# Substitutions in a minibinder against D,D-heptose 1,7-bisphosphate phosphatase

The starting design is a 65-residue helical minibinder that sits against a surface helix of D,D-heptose 1,7-bisphosphate phosphatase from Bacteroidota. All structures and binding effects here are inferred by computation, not measured.

Target sequence: MKVVFLDRDGVINIERGEYTFRVEDFKIVDGLFDALQHLQEKGFRFIVITNQGGISKQIYNHSDVISVHSYMYEQFKAAGIDLLDVYYCPHHAFREKCICRKPDSLMLEKAIAKYDVDQSRSYFVGDSRRDVLAAEKAGVKGVKVTANDSLMNYLQQII

Starting binder: GQIEVPSEVMDEAVRHAQERFPGYTNILLIKIRLEVFNDVPELAEPPLPPEKIEAILRRVEERLP

The predicted pose of the binder on its target:
Amino acid sequence: MKVVFLDRDGVINIERGEYTFRVEDFKIVDGLFDALQHLQEKGFRFIVITNQGGISKQIYNHSDVISVHSYMYEQFKAAGIDLLDVYYCPHHAFREKCICRKPDSLMLEKAIAKYDVDQSRSYFVGDSRRDVLAAEKAGVKGVKVTANDSLMNYLQQII
Amino acid sequence: GQIEVPSEVMDEAVRHAQERFPGYTNILLIKIRLEVFNDVPELAEPPLPPEKIEAILRRVEERLP
């Protein structure tokens, strides 16, 4: 299957410059679902890959992330978008050594293995250099967007 | 059917397999581990004492090309 992997903050929800761990703060970026509708019509599936290092910093916990992601699943479903899975890394580079936090590609590699993803037909959309680096290590094409931009502006890069 | 493998089990198994089988891609090693866990679901259950990790790696090695 071909997949568009999505960063969360700055791609799906508005990047606020602060940790987003409450449903009331999770605001969908304008144009996201219109763009995902077009991509879904082209046969793409969707998987979210996100660093959530606020857990390691004890700013929020796994329960907070689960709540926000449940809300995200509901919003995708309401828009008619089939969200296949969500991977998150709770670690922070200052606190611990891990093998899953982006720019490490492990979350992507786990998803590729689980869903038998065709890496050559797949993309990772993110607003950070870490996302592009993770994509490259996993053999997936990176699409770097400006945080909070409509994904509609980047559709020509996802064929 | 496929079983749900806890993330910490997969991460720990990946660490050991990366060290043991450096000539293989992580994607291949993860696919083979999912096959091992489907065949022997008990190996996917925490805790992962050293003998259980070794059992996983041995079964992975048997499936490597």

The binder's second helix makes most of the contact. Its Ile27 and Ile30 flank the target's Glu109 and Ala113, with Ile27 also reaching Ile112 and Ile30 reaching Lys110. Binder Asn26 hydrogen-bonds to Glu109, Lys31 pairs with Asp116, and Leu34 lies against Lys114. From the binder's first helix, Asp11 forms a salt bridge with Lys110 and Val14 touches Leu106.

Each variant is built on and compared with the current lead, initially this design. Substitutions always refer to the binder.

## Met10Gly/Asn26Lys

Carrying Met10Gly/Asn26Lys, the binder is predicted to bind worse than the current lead. Met10 only grazes the target's Lys110, while Asn26 hydrogen-bonds to Glu109. The variant cannot be placed reliably, so its contacts are unknown. Lysine looks like a natural partner for glutamate, but it may be too long here, and glycine may loosen the first helix.

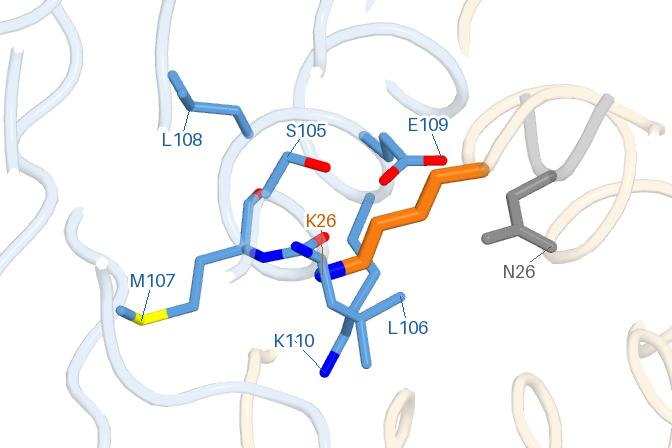
Asn26Lys overlaid on the earlier pose near target Glu109 and Lys110, with the old side chain gray, the new one orange and target residues blue. Dashes in these pictures mark polar contacts in a single prediction; the discussion ignores those that don't recur across predictions.

## Asn26Asp/Leu34Arg

The binder bearing Asn26Asp/Leu34Arg is expected to underperform the current lead. No dependable binding mode emerges. In the old arrangement, Asp26 would face the target's Glu109, and Arg34 would replace a leucine resting on Lys114. Either pairing of like charges could be responsible.

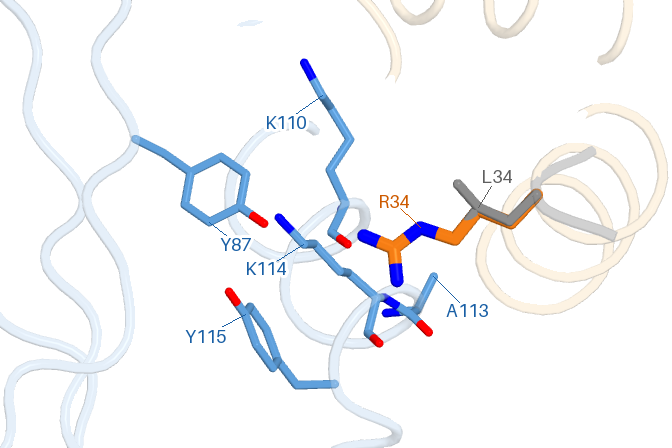
Leu34Arg overlaid on the earlier pose, near target Ala113 and Lys114.

## Ser7Glu/Ile27Trp

The predicted effect of Ser7Glu/Ile27Trp is weaker binding. Ser7, in the first helix, just brushes the target's Lys110, whereas Ile27 fits against Glu109, Ile112 and Ala113. The variant's position is uncertain. Tryptophan may be too bulky for that close fit, although the glutamate could also contribute.

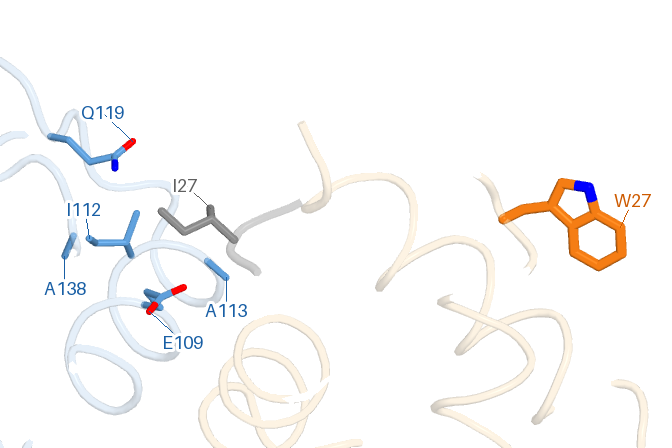
Ile27Trp overlaid on the earlier pose, near target Glu109, Ile112 and Ala113.

## Gln2Pro/Arg15Leu/Glu45Arg

With Gln2Pro/Arg15Leu/Glu45Arg, modelled binding holds about steady. In the first helix, Leu15 settles against the target's Ile99, which arginine hardly reached. Loop positions 2 and 45 make no lasting contact before or after. The hydrophobic pairing is sensible chemistry, but the set brings no net gain and is not kept.

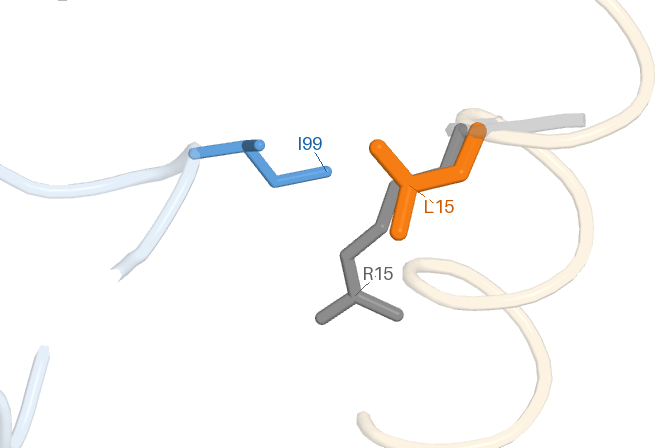
Arg15Leu beside target Ile99.

## Gln18Val/Ile30Lys

Gln18Val/Ile30Lys is flagged for a predicted affinity loss. Gln18 has no steady partner, but Ile30 sits centrally against the target's Glu109, Lys110 and Ala113. The variant finds no convincing pose. Putting a positive charge into that nonpolar contact, next to Lys110, is a plausible cause.

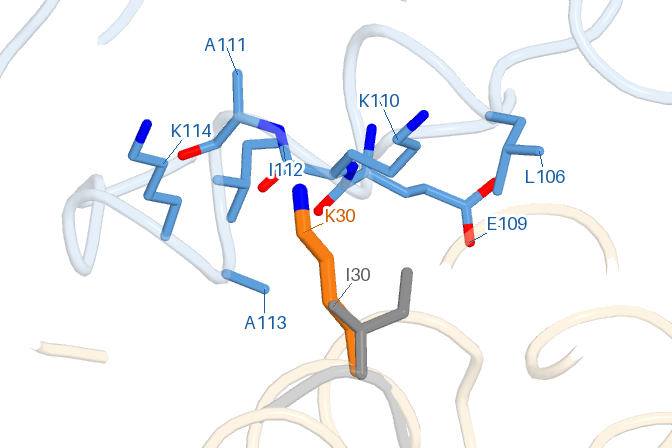
Ile30Lys overlaid on the earlier pose, near target Glu109, Lys110 and Ala113.

## Asn26Ala/Lys31Leu

Carrying Asn26Ala/Lys31Leu, the binder is computed to bind worse than the current lead, and its placement becomes unclear. Alanine cannot replace the hydrogen bond to the target's Glu109, and leucine cannot replace the salt bridge to Asp116. These polar links may help hold the second helix in register, though their separate importance is unknown.

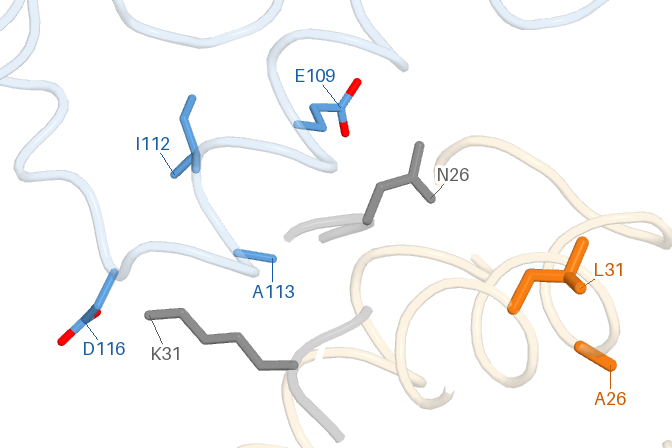
Asn26Ala and Lys31Leu overlaid on the earlier pose, near target Glu109, Ala113 and Asp116.

## Arg15Leu/Gln18Arg

The binder bearing Arg15Leu/Gln18Arg is predicted to outperform the current lead. Leu15 again meets the target's Ile99, while Arg18, like the glutamine, has no steady contact. The binder's N-terminus also engages: Gln2 makes a backbone-to-backbone hydrogen bond with target Val86, and Ile3 lies against His69 and Tyr88.

Arg15Leu brought no net gain in its earlier combination, so the credit stays with the pair. This becomes the current lead.

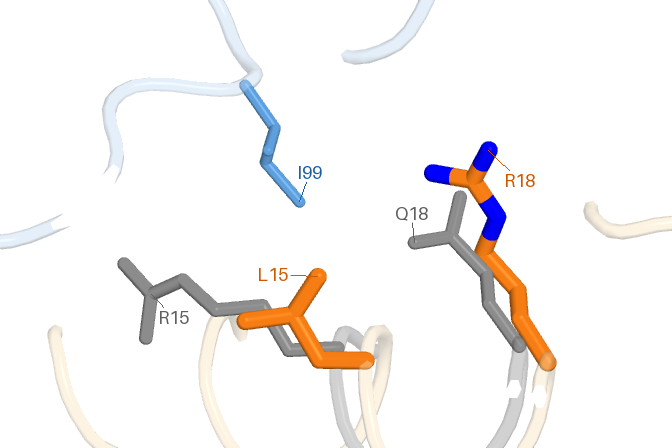
Arg15Leu and Gln18Arg, with target Ile99.

## Ser7Asp/Glu45Arg

The expected effect of Ser7Asp/Glu45Arg is much weaker binding. Neither Ser7 nor Glu45 holds a target contact in the current lead, and the variant cannot be positioned with confidence. The contacts do not explain the loss.

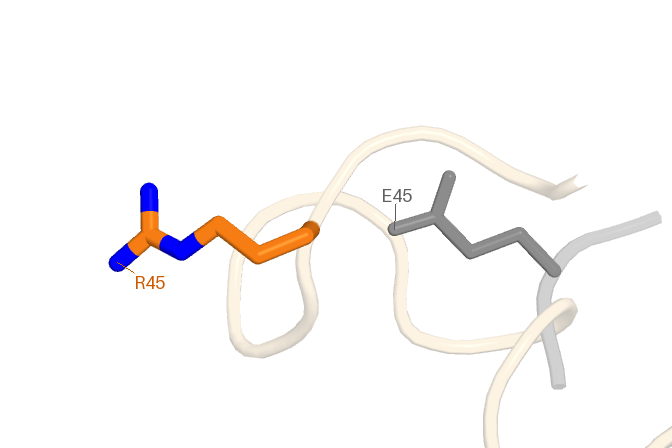
Glu45Arg overlaid on the earlier pose, with no target residue close enough to draw.

## Ser7Asp/Glu35Pro/Glu45Arg

With Ser7Asp/Glu35Pro/Glu45Arg, modelled binding drops below the current lead, again without a trustworthy pose. Glu35, in the second helix, has no regular target partner either. Proline can distort a helix, but the other two substitutions already fare poorly without it, so it cannot simply take the blame.

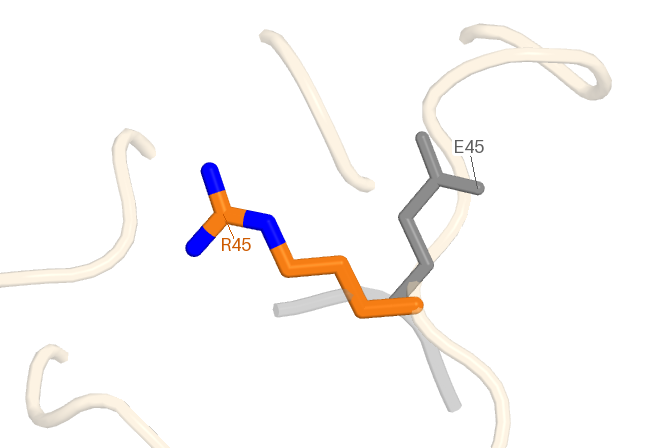
Glu45Arg overlaid on the earlier pose, with no target residue nearby.

## Gln2Pro/Ser7Asp/Glu35Pro

Gln2Pro/Ser7Asp/Glu35Pro is flagged for a large predicted affinity loss. In this lead, Gln2 hydrogen-bonds to the target's Tyr73, Val86 and Lys114. Proline lacks both the backbone NH and the side-chain amide, so it could undo that attachment. With an unresolved pose and two accompanying substitutions, this remains a guess.

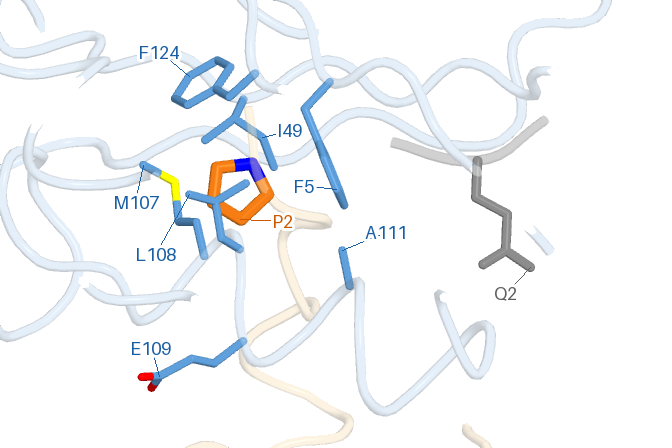
Gln2Pro overlaid on the earlier pose, with target residues including Met107, Leu108 and Ala111.

## Ser7Asp/Glu61Arg

Carrying Ser7Asp/Glu61Arg, the binder is expected to bind far worse than the current lead. Glu61 belongs to the third helix and, like Ser7, makes no stable target contact. No clear binding mode is found. Ser7Asp is common to these recent losses, but it has not been tested alone.

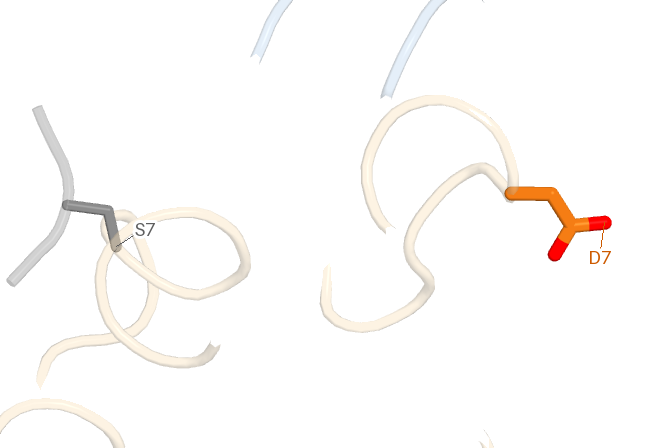
Ser7Asp overlaid on the earlier pose, with no target residue close enough to draw.

## Ser7Asp/Arg33Leu/Glu45Arg

The binder bearing Ser7Asp/Arg33Leu/Glu45Arg is predicted to outperform the current lead by a wide margin. The pose shifts, and Asp7 forms a salt bridge with the target's Lys110. Binder Met10 now rests on that lysine too, and Asp11 gains contact with Leu106. At the N-terminus, Gln2 lets go of Tyr73 and Val86, and Ile3 leaves Ile66.

Only Arg33Leu separates this variant from Ser7Asp/Glu45Arg, so it makes the difference in this background. Yet position 33, like 45, has no steady target contact before or after. Leucine may stabilize the binder's own helices in an arrangement that lets Asp7 reach Lys110. All three substitutions carry forward.

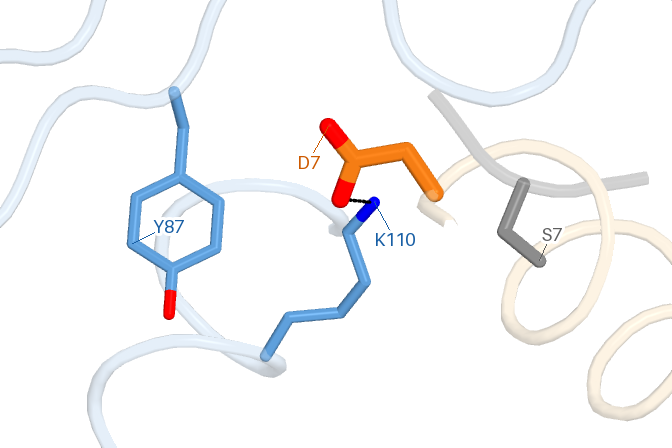
Ser7Asp with target Tyr87 and Lys110.

## Arg18Pro/Ile30Val

The computed effect of Arg18Pro/Ile30Val is much weaker binding. Arg18 touches the target's Ile99 in the current lead, and proline loses that contact while possibly bending the first helix. Valine, one carbon shorter than isoleucine, keeps Lys110 and Ala113 but no longer reaches Glu109. Binder Asp11 also comes away from Leu106, suggesting a looser fit along both helices.

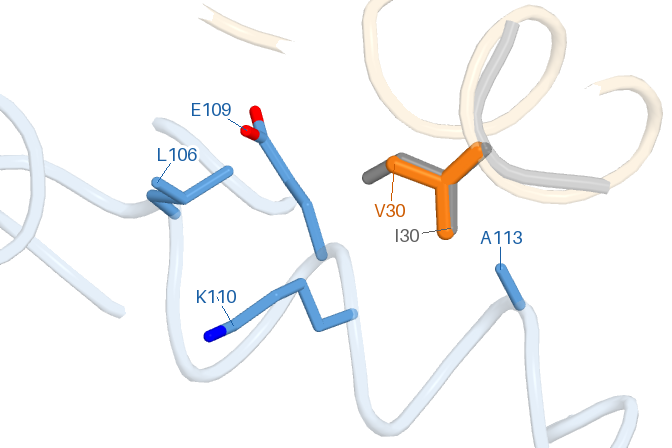
Ile30Val with target Leu106, Glu109, Lys110 and Ala113.

## Asp7Glu/Lys31Glu

With Asp7Glu/Lys31Glu, modelled binding drops. Glu7 keeps the salt bridge to the target's Lys110 and adds contact with Tyr87. Glu31 still lies against Ala113, but it now presents a negative charge to Asp116, where lysine made a salt bridge. That reversal is the likelier cause, though it is not isolated.

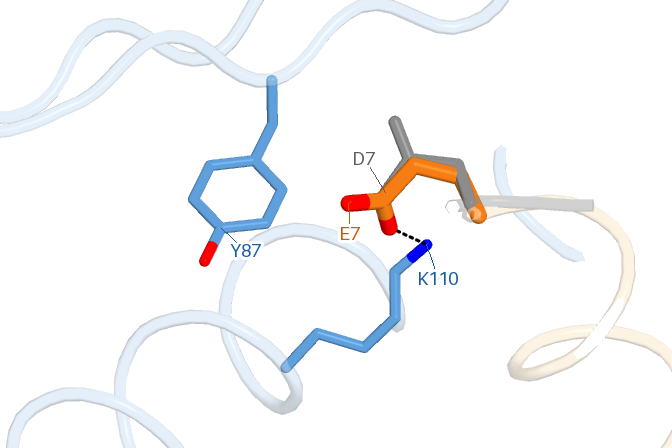
Asp7Glu with target Tyr87 and Lys110.

## Leu15Asn/Ile30Tyr

Leu15Asn/Ile30Tyr is flagged for a large loss in computed affinity, with no reliable placement. Asparagine is a poor substitute for leucine against the target's nonpolar Ile99. Tyrosine needs more room than isoleucine beside Glu109, Lys110 and Ala113, and might push the helices apart. Either change could account for the result.

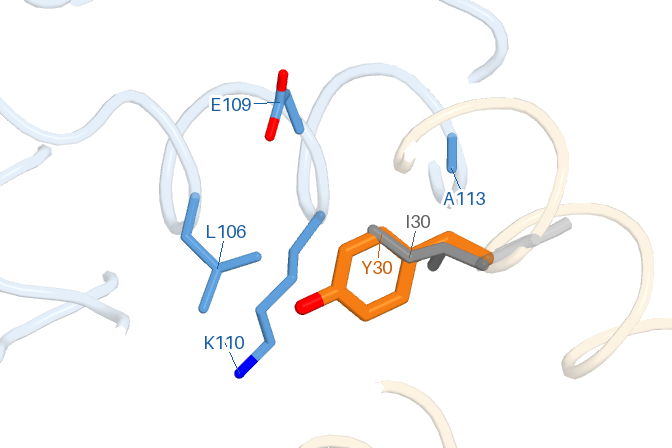
Ile30Tyr with target Leu106, Glu109, Lys110 and Ala113.

## Gln2Pro/Glu61Arg

Carrying Gln2Pro/Glu61Arg, the binder is predicted to bind better than the current lead. Neither position holds a target contact before or after, so the interface offers no direct explanation. Gln2 has already lost its hydrogen bonds in this pose, which may be why proline is acceptable now. Both substitutions appeared in poor variants of the previous lead, and both are now kept.

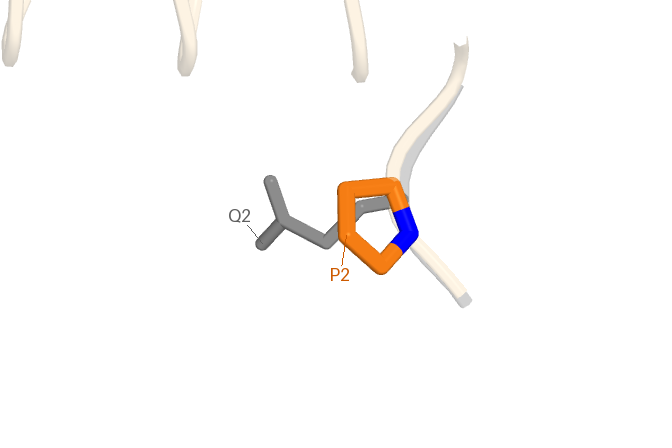
Gln2Pro, with no target residue close enough to draw.

## Asn26Asp/Ile30Val

The binder bearing Asn26Asp/Ile30Val is expected to underperform the current lead badly. Asp26 still touches the target's Glu109, but like charges now meet where the amide made a hydrogen bond. Val30 again falls short of Glu109 while keeping Lys110 and Ala113. Both changes plausibly weaken the modelled hold on the same glutamate.

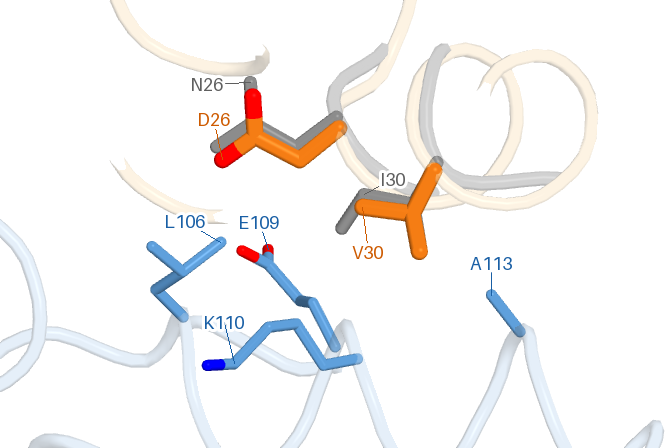
Asn26Asp and Ile30Val with target Leu106, Glu109, Lys110 and Ala113.

## Met10His/Leu34Glu

The predicted effect of Met10His/Leu34Glu is much weaker binding. His10 keeps methionine's contact with the target's Lys110. Glu34, however, loses leucine's contact with Lys114 and forms no salt bridge in return, and binder Glu4 loses its own bridge to that lysine. Position 34 seems to suit a nonpolar group against the lysine's carbon chain, although histidine may share the blame.

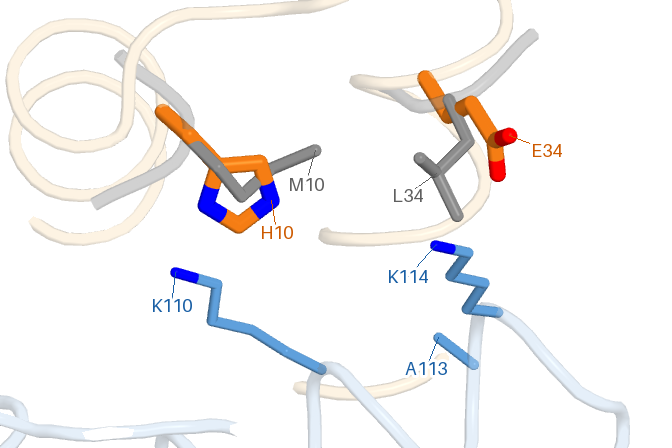
Met10His and Leu34Glu with target Lys110, Ala113 and Lys114.

## Asp11Tyr/Lys31Leu

With Asp11Tyr/Lys31Leu, modelled binding drops sharply and the pose becomes indeterminate. Asp11 pairs with the target's Lys110 while touching Ile99 and Leu106, and Lys31 pairs with Asp116 while touching Ala113. Neither replacement can form a salt bridge, so each contacting helix probably loses an anchor.

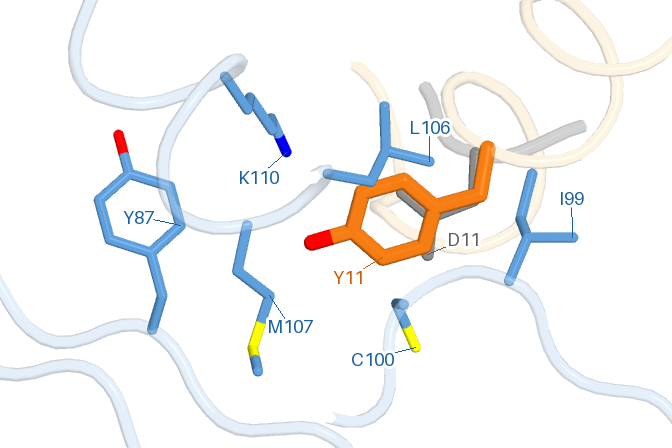
Asp11Tyr with target residues including Ile99, Leu106 and Lys110.

## The resulting design and what the target wants

The best design overall carries Gln2Pro/Ser7Asp/Arg15Leu/Gln18Arg/Arg33Leu/Glu45Arg/Glu61Arg. It is predicted to bind far better than the start, with a confidently modelled interface.

Final binder: GPIEVPDEVMDEAVLHARERFPGYTNILLIKILLEVFNDVPELARPPLPPEKIEAILRRVRERLP

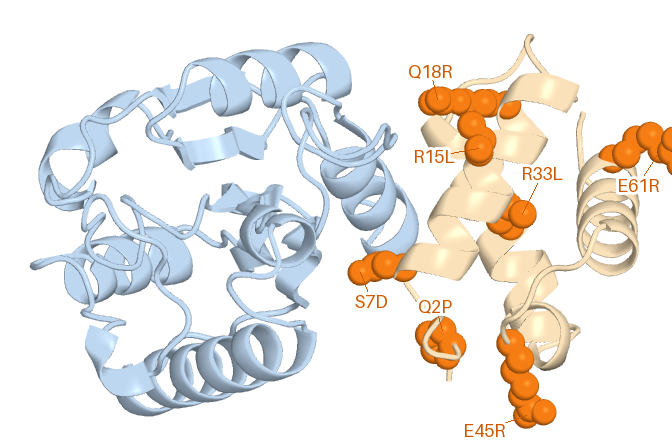
The whole final complex, with the target pale blue, the binder pale orange and side chains that differ from the start as orange spheres.

The predictions favor medium-sized aliphatic side chains along the target's helix: binder Ile27 and Ile30 around Glu109 and Ala113, and Leu34 against Lys114. Binder Met10 covers Lys110, and Leu15 extends the nonpolar contact to Ile99. Position 30 looks particular, since every variant with a smaller, larger or charged residue there is predicted to fare worse.

Around that core, they favor matched polar partners: acidic residues at binder positions 7 and 11 for the target's Lys110, Glu4 for Lys114, Lys31 for Asp116, and the neutral amide of Asn26 for Glu109. Leucine at 33 helps alongside Asp7 and Arg45, apparently indirectly.

They argue against acids at binder positions 26 and 31, charges at 30 and 34, aromatic bulk at 11, 27 and 30, and proline at 18. Because these substitutions all come in combinations, each warning is an inference, and a residue disfavored in one background may still suit another.